How can a small protein cover a long, oily surface while also satisfying the charges along its edges? That is the problem posed by this site on RNA polymerase subunit sigma-24 from Sphingobacteriaceae, approached here with a 63-residue, two-helix minibinder. All structures, and all verdicts on whether binding rises, falls or holds, are computed rather than measured.

Target sequence: MSNYKQLDEKELLMLLKVQDHRAFEELYKRNWESSYKVACKRLRDKETCKDIVHDVFADLWNQSNKKDIENLSPYLHTAVRYKIYSLMTKGRMSPHFVEPFENMAASSLTADAWFQYSELEHLVSLWIETLPEKRRKIFQLRYMENLTTKEISVLLNISQKTVQNQLATSLRDLQSYIGHYLSVVMILYSYFK

Starting binder: SERLKKMIDEKTEEFISLVKEFSAVLHSGELSIEKIDRLDEIYDAAEDTLVEIALLSLQYKNQ

Folding the sequences together gives this model.
Amino acid sequence: MSNYKQLDEKELLMLLKVQDHRAFEELYKRNWESSYKVACKRLRDKETCKDIVHDVFADLWNQSNKKDIENLSPYLHTAVRYKIYSLMTKGRMSPHFVEPFENMAASSLTADAWFQYSELEHLVSLWIETLPEKRRKIFQLRYMENLTTKEISVLLNISQKTVQNQLATSLRDLQSYIGHYLSVVMILYSYFK
Amino acid sequence: SERLKKMIDEKTEEFISLVKEFSAVLHSGELSIEKIDRLDEIYDAAEDTLVEIALLSLQYKNQ
Repeated sequence: MSNYKQLDEKELLMLLKVQDHRAFEELYKRNWESSYKVACKRLRDKETCKDIVHDVFADLWNQSNKKDIENLSPYLHTAVRYKIYSLMTKGRMSPHFVEPFENMAASSLTADAWFQYSELEHLVSLWIETLPEKRRKIFQLRYMENLTTKEISVLLNISQKTVQNQLATSLRDLQSYIGHYLSVVMILYSYFK
Repeated sequence: SERLKKMIDEKTEEFISLVKEFSAVLHSGELSIEKIDRLDEIYDAAEDTLVEIALLSLQYKNQ
């Protein structure tokens, strides 16, 4: 019974080809989170991301006897990306998905007309205010006042490693925030081309 | 400063070009593995460019 947890991926995939439901469950447990993260990288709506992942695994089950899969993770991630870009082509958007960016989208019919870096700057300024106080100060000193990490460490009397770690966390958060903005831009531009 | 504004303008042109390319590839026929790999490349490049614009604009505003 728990023997399935000890099987390697190749063994589980061979069992999947003969419709073994326990092999499927074990493959699902091992791979759903990484697949979900791939979906969330492009889409902000958690419910849509869950539906995509569930659909990908449903497809895997239904087509298991027709496909030779060497590496499951790349196969699943590719399938997730297929479904994401298919949604973008078909224009299945929730109104609340675009709501935070509506002012910029509503004023533009072409990429040249709709993008103004001042709107991006405004959104980034709002994002800065969501940062914890210490992290926000470090980010502002680095990117608005152009202090080096060593200068910040001296000014705030903290280790340079702490400054570097705080900046790395802030940049990852900014990239995620901007990634969500970019997904809205890509979807809306693709609709109004 | 004028240098920051010029850098922002250049990166903005790059960003807009990437968005246009993304849309063109997306609508250029049926999805394929090669097409979604290309779409991911364009998306990631657009994201990097947009982060760069954001950071430059913060510097520009502060001056």

Each variant is compared with the parent, the best design so far. Substituted residues always belong to the binder, and the residues they touch belong to the target.

## F15L and Y43H

Q: Phe15, in helix 1, touches Phe115 and Leu182. Tyr43, in helix 2, lies against Arg42, Leu182 and Met186 and hydrogen-bonds to the backbone of Gly179 and Ser183. Are F15L and Y43H bad news for binding?

A: Yes, the prediction is bad news. Leu15 loses Leu182, while His43 keeps most neighbours and bonds to Ser183. Both side chains are smaller and may cover the oily surface less well.

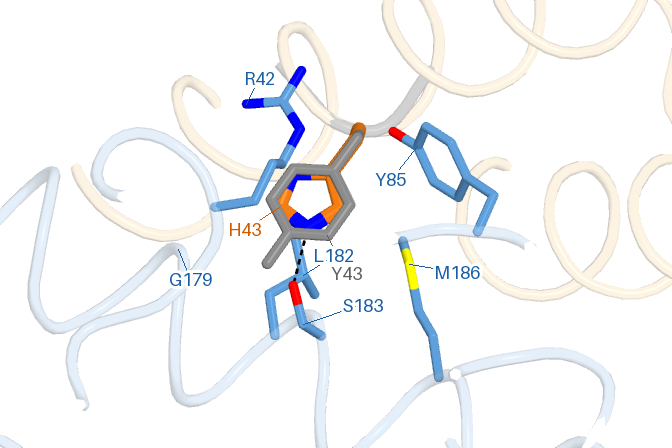
Y43H near the target's Arg42, Leu182, Ser183 and Met186, with the old side chain gray, the new one orange and target residues blue. These views use one predicted model apiece and draw its polar contacts as dashes; the text counts only contacts that most of the models share.

## T12M and A54Y

Q: Thr12, in helix 1, rests on Phe115, and Ala54, in helix 2, on Leu120. Would you expect T12M and A54Y to help engagement?

A: No, they are predicted to hinder it severely. Met12 shifts to Trp114, and Tyr54 adds Val124, but the binder's Ile53 loses Leu120. The large ring may wedge the surfaces apart.

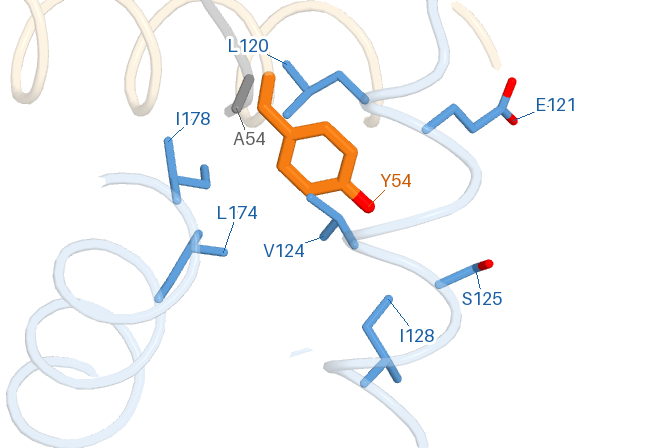
A54Y beside the target's Leu120, Val124 and Ile178.

## V19T and A54L

Q: Val19, in helix 1, contacts Trp114, Val185, Met186 and Tyr189, and Ala54 touches Leu120. Are V19T and A54L enhancing, neutral or detrimental to affinity?

A: Detrimental, as modelled. Thr19 keeps only Met186 and Tyr189, Leu54 moves to Ile178, and binder residues 12 and 15 leave Phe115. Bulk at 54 may again disturb the fit.

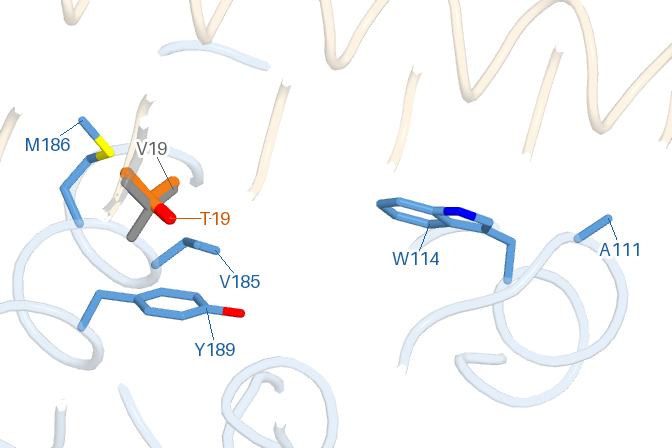
V19T among the target's Trp114, Val185, Met186 and Tyr189.

## I16F and L58Q

Q: Ile16, in helix 1, grazes Asp112 and Phe115. Leu58, late in helix 2, sits against Val124, Ile128 and Phe139. With I16F and L58Q, would the binder hold more firmly?

A: No, less firmly, by prediction. Phe16 settles against Ala111, Asp112 and Phe115, but Gln58 retains only Val124. A polar amide probably suits this hydrophobic cluster poorly.

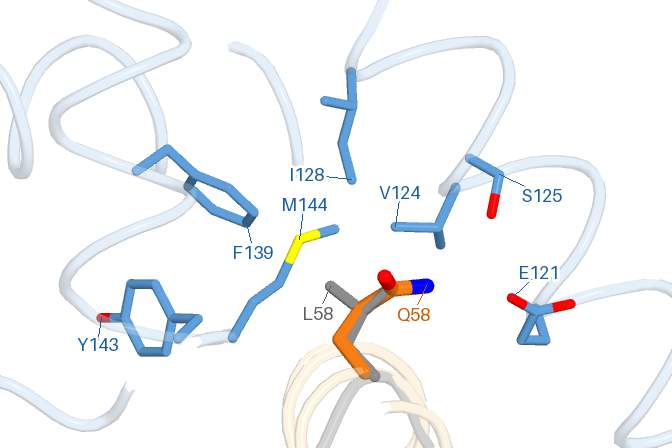
L58Q facing the target's Val124, Ile128 and Phe139.

## F22Y and S32M

Q: Phe22, in helix 1, meets Tyr85, Met88 and Met186, while Ser32, in the loop, has no lasting partner. How does the F22Y, S32M variant stack up against the parent?

A: Roughly level in computed binding. Tyr22 loses Met88. Met32 reaches Tyr82 and Tyr85 as the binder's Leu31 lets go of them, so one loop contact seems to replace another.

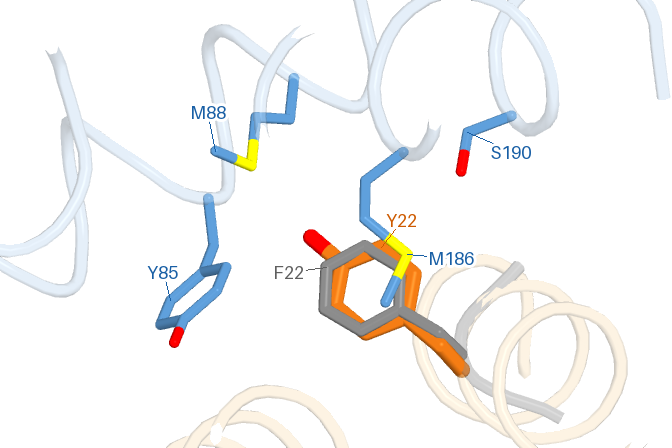
F22Y near the target's Tyr85, Met88 and Met186.

## I36Y and A46V

Q: In helix 2, Ile36 touches Arg81, Tyr82 and Tyr85, and Ala46 touches Leu182. Might the I36Y, A46V variant bind more poorly?

A: Yes, far poorer binding is expected. Tyr36 loses Arg81, the binder's Leu31 loses both target tyrosines, and Val46 still meets only Leu182. Either the rigid ring or the branched valine could be crowding the interface.

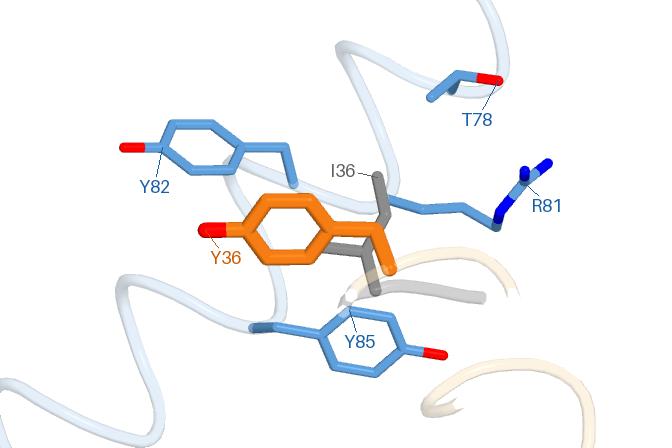
I36Y beside the target's Arg81, Tyr82 and Tyr85.

## V19T and Y43F

Q: Val19 lies in the patch around Trp114 and Met186, and Tyr43 bonds to the backbone of Gly179 and Ser183. Are V19T and Y43F bad news?

A: No, neither good nor bad in the prediction. Thr19 keeps Trp114 and Met186, and Phe43 occupies the same site without hydrogen bonds. The hydroxyl at 43 therefore seems dispensable, and A54L becomes the likelier cause of the earlier loss with V19T.

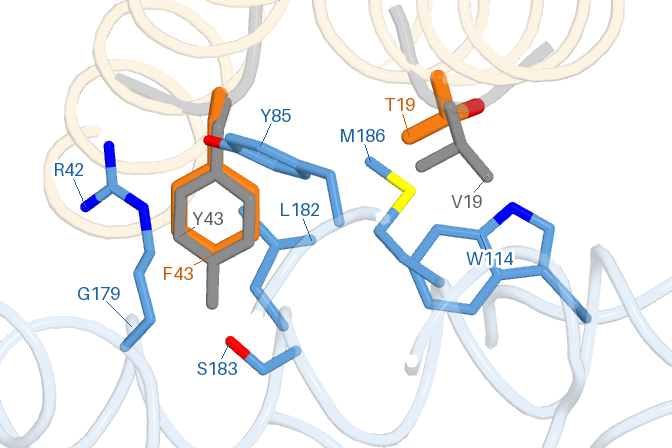
Y43F and V19T with the target's Arg42, Trp114, Leu182 and Met186.

## I16K and N62H

Q: Ile16 only brushes Asp112 and Phe115, while Asn62, ending helix 2, touches Met144 and bonds to its backbone. Should I16K and N62H help engagement?

A: Yes, they are predicted to help, and this variant becomes the parent. Lys16 lies on Trp114 and Phe115, and His62 keeps Met144 without the bond. Lysine's long chain and positive tip can suit aromatic rings, although neither substitution can be credited alone.

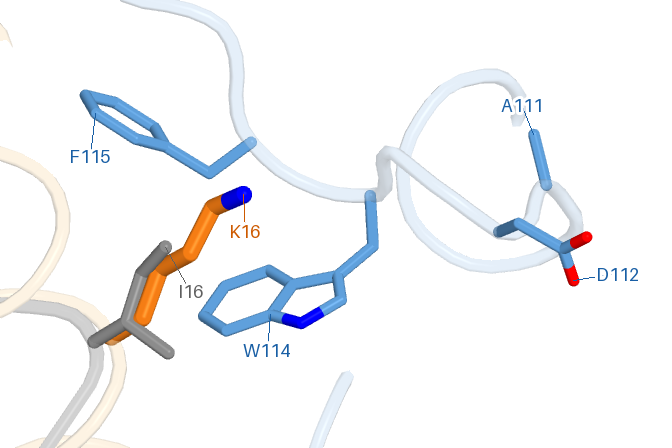
I16K near the target's Asp112, Trp114 and Phe115.

## F22W and I53L

Q: Phe22 contacts Tyr85, Met88 and Met186. Ile53, in helix 2, contacts Phe115, Tyr117 and Leu120. How would you classify F22W with I53L?

A: Neutral for predicted affinity. Both new residues keep the same partners, probably because each preserves the aromatic or aliphatic character of the old one.

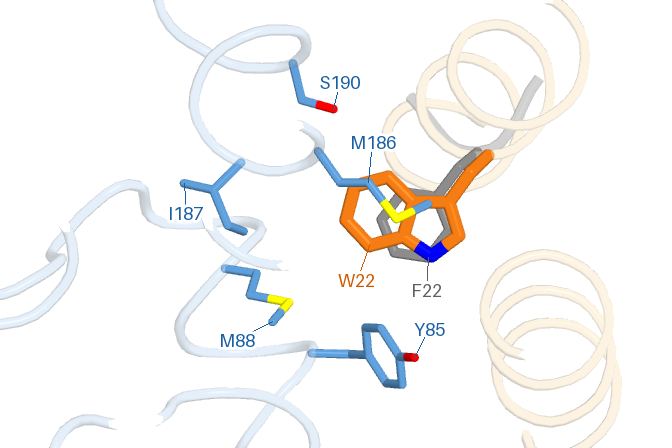
F22W against the target's Tyr85, Met88 and Met186.

## L50V and Q59N

Q: In helix 2, Leu50 touches Phe115, Leu120, Ile178, Tyr181 and Leu182, while Gln59 skims Tyr143 and Asn146. Would L50V and Q59N give a firmer hold?

A: No, the modelled hold is about as firm as before. Val50 falls short of Tyr181 and Leu182, and Asn59 hydrogen-bonds to Asn146. The loss and gain may offset each other.

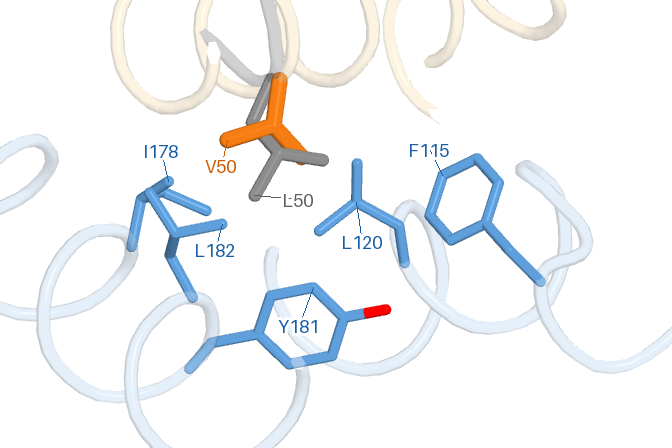
L50V among the target's Phe115, Leu120, Ile178, Tyr181 and Leu182.

## A46K and Y60W

Q: Ala46 rests on Leu182, and Tyr60, late in helix 2, grazes Tyr117. Where does the A46K, Y60W variant stand against the parent?

A: Far behind in predicted binding. Lys46 stays on Leu182 and Trp60 settles on Tyr117, but helix 1 loses contacts with Trp114, Val185 and Tyr189. Together with A46V, this suggests that position 46 has little spare room.

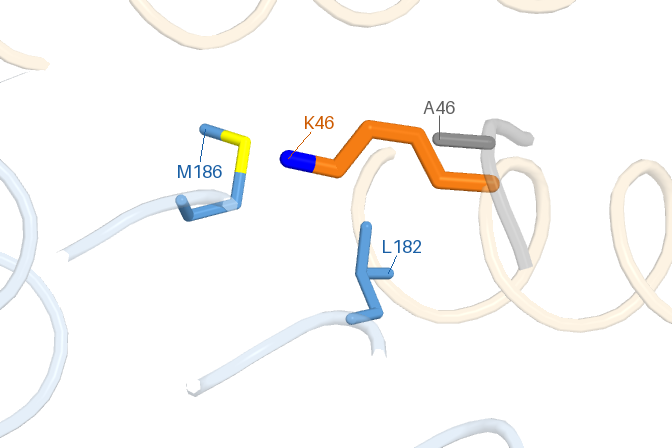
A46K beside the target's Leu182 and Met186.

## T12S and Y60I

Q: Thr12 touches Phe115, and Tyr60 makes only glancing contact with Tyr117. Might T12S and Y60I weaken binding?

A: No, binding is expected to be similar. Ser12 keeps Phe115, and Ile60 has no consistent partner. Neither the threonine methyl nor the tyrosine ring appears to contribute much.

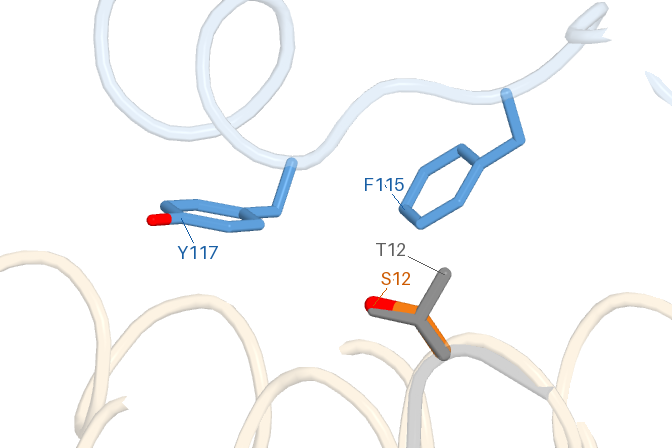
T12S near the target's Phe115 and Tyr117.

## S32L and I53F

Q: Ser32 brushes Tyr82, and Ile53 sits against Phe115, Tyr117 and Leu120. Are S32L and I53F bad news?

A: Yes, binding is predicted to suffer. Leu32 gains Tyr82, Tyr85 and Ser86, and Phe53 keeps all three partners. The binder's Leu26 and Leu31 lose Tyr85 and Tyr82 respectively, but the contacts do not clearly explain the decline.

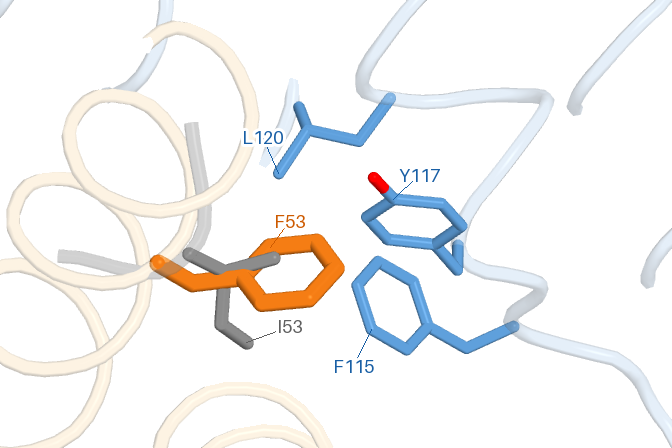
I53F against the target's Phe115, Tyr117 and Leu120.

## D44E and A54V

Q: Asp44, in helix 2, forms a salt bridge with Arg42, and Ala54 touches Leu120. Would you expect D44E and A54V to help?

A: No, computed engagement seems unaffected. Glu44 preserves the bridge, and Val54 adds Val124 and Leu174. Valine apparently fits where leucine and tyrosine may be too large.

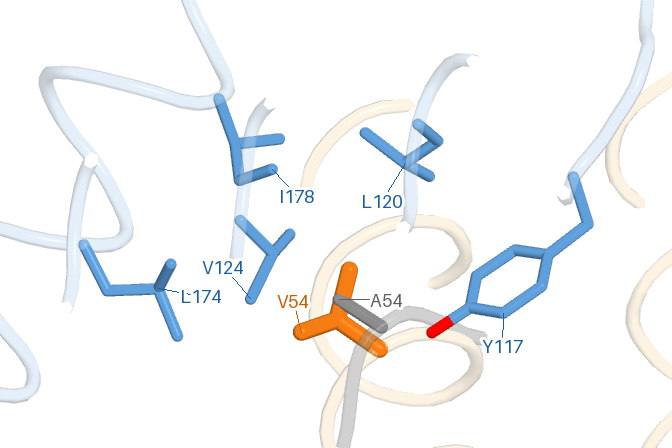
A54V among the target's Leu120, Val124 and Leu174.

## S23N and I53K

Q: Ser23, in helix 1, touches Tyr189 and Ser190, while Ile53 covers Phe115, Tyr117 and Leu120. Are S23N and I53K enhancing, neutral or detrimental?

A: Detrimental to predicted affinity. Asn23 keeps only Tyr189 and Lys53 only Leu120, while the binder's Lys5 and Ile8 leave Tyr117. A charge at 53 may disrupt this hydrophobic patch.

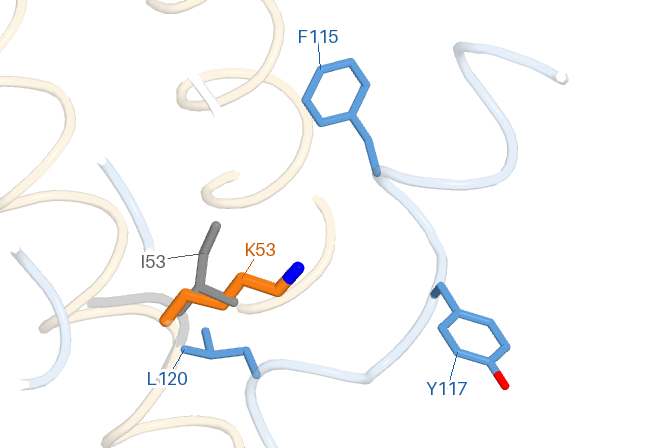
I53K near the target's Phe115, Tyr117 and Leu120.

## I36M and Y43W

Q: Ile36 contacts Arg81, Tyr82 and Tyr85. In this parent, Tyr43 lies on Arg42, Leu182 and Met186 and bonds to Ser183 and the backbone of Arg42 and Gly179. Would I36M and Y43W give a firmer hold?

A: Yes, firmer by prediction, and both carry forward. Met36 keeps its partners and bonds to Arg81 through its own backbone. Trp43 gives up the hydrogen bonds but reaches Met88, and the binder's His27 gains Thr89 and Lys90. A flexible chain and a broader ring plausibly fit better, though their contributions cannot be separated.

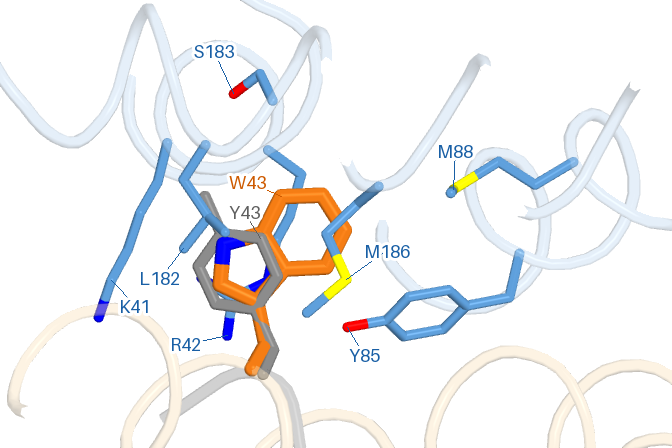
Y43W among the target's Arg42, Met88, Leu182, Ser183 and Met186.

## What the target wants

The best design overall carries I16K, I36M, Y43W and N62H, and is predicted to bind better than the start, with a confidently modelled interface.

Final binder: SERLKKMIDEKTEEFKSLVKEFSAVLHSGELSIEKMDRLDEIWDAAEDTLVEIALLSLQYKHQ

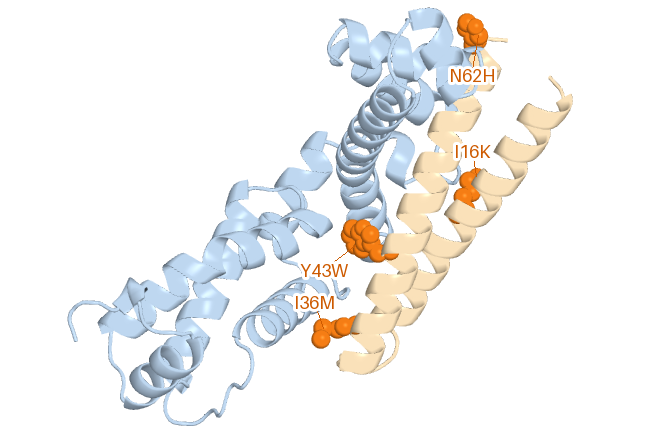
The final complex, with the target pale blue, the binder pale orange and side chains that differ from the start as orange spheres.

Because substitutions came in pairs, preferences at single positions remain inferences. The predictions favor a hydrophobic face built on binder positions 15, 19, 22, 26, 31, 50, 55 and 58, with an aromatic ring at 22 and leucine or isoleucine at 53. They favor a large aromatic at 43, tryptophan in the best design, along with flexible methionine at 36 and lysine at 16 beside the target's Trp114 and Phe115. Acidic binder residues at 37, 40 and 44 answer the target's Arg81 and Arg42, while the binder's Lys61 pairs with the target's Glu121.

The predictions also favor keeping alanine at 46 and alanine or valine at 54. Avoid extra bulk at those positions, a ring at 36, histidine at 43, lysine or phenylalanine at 53, and a polar side chain at 58.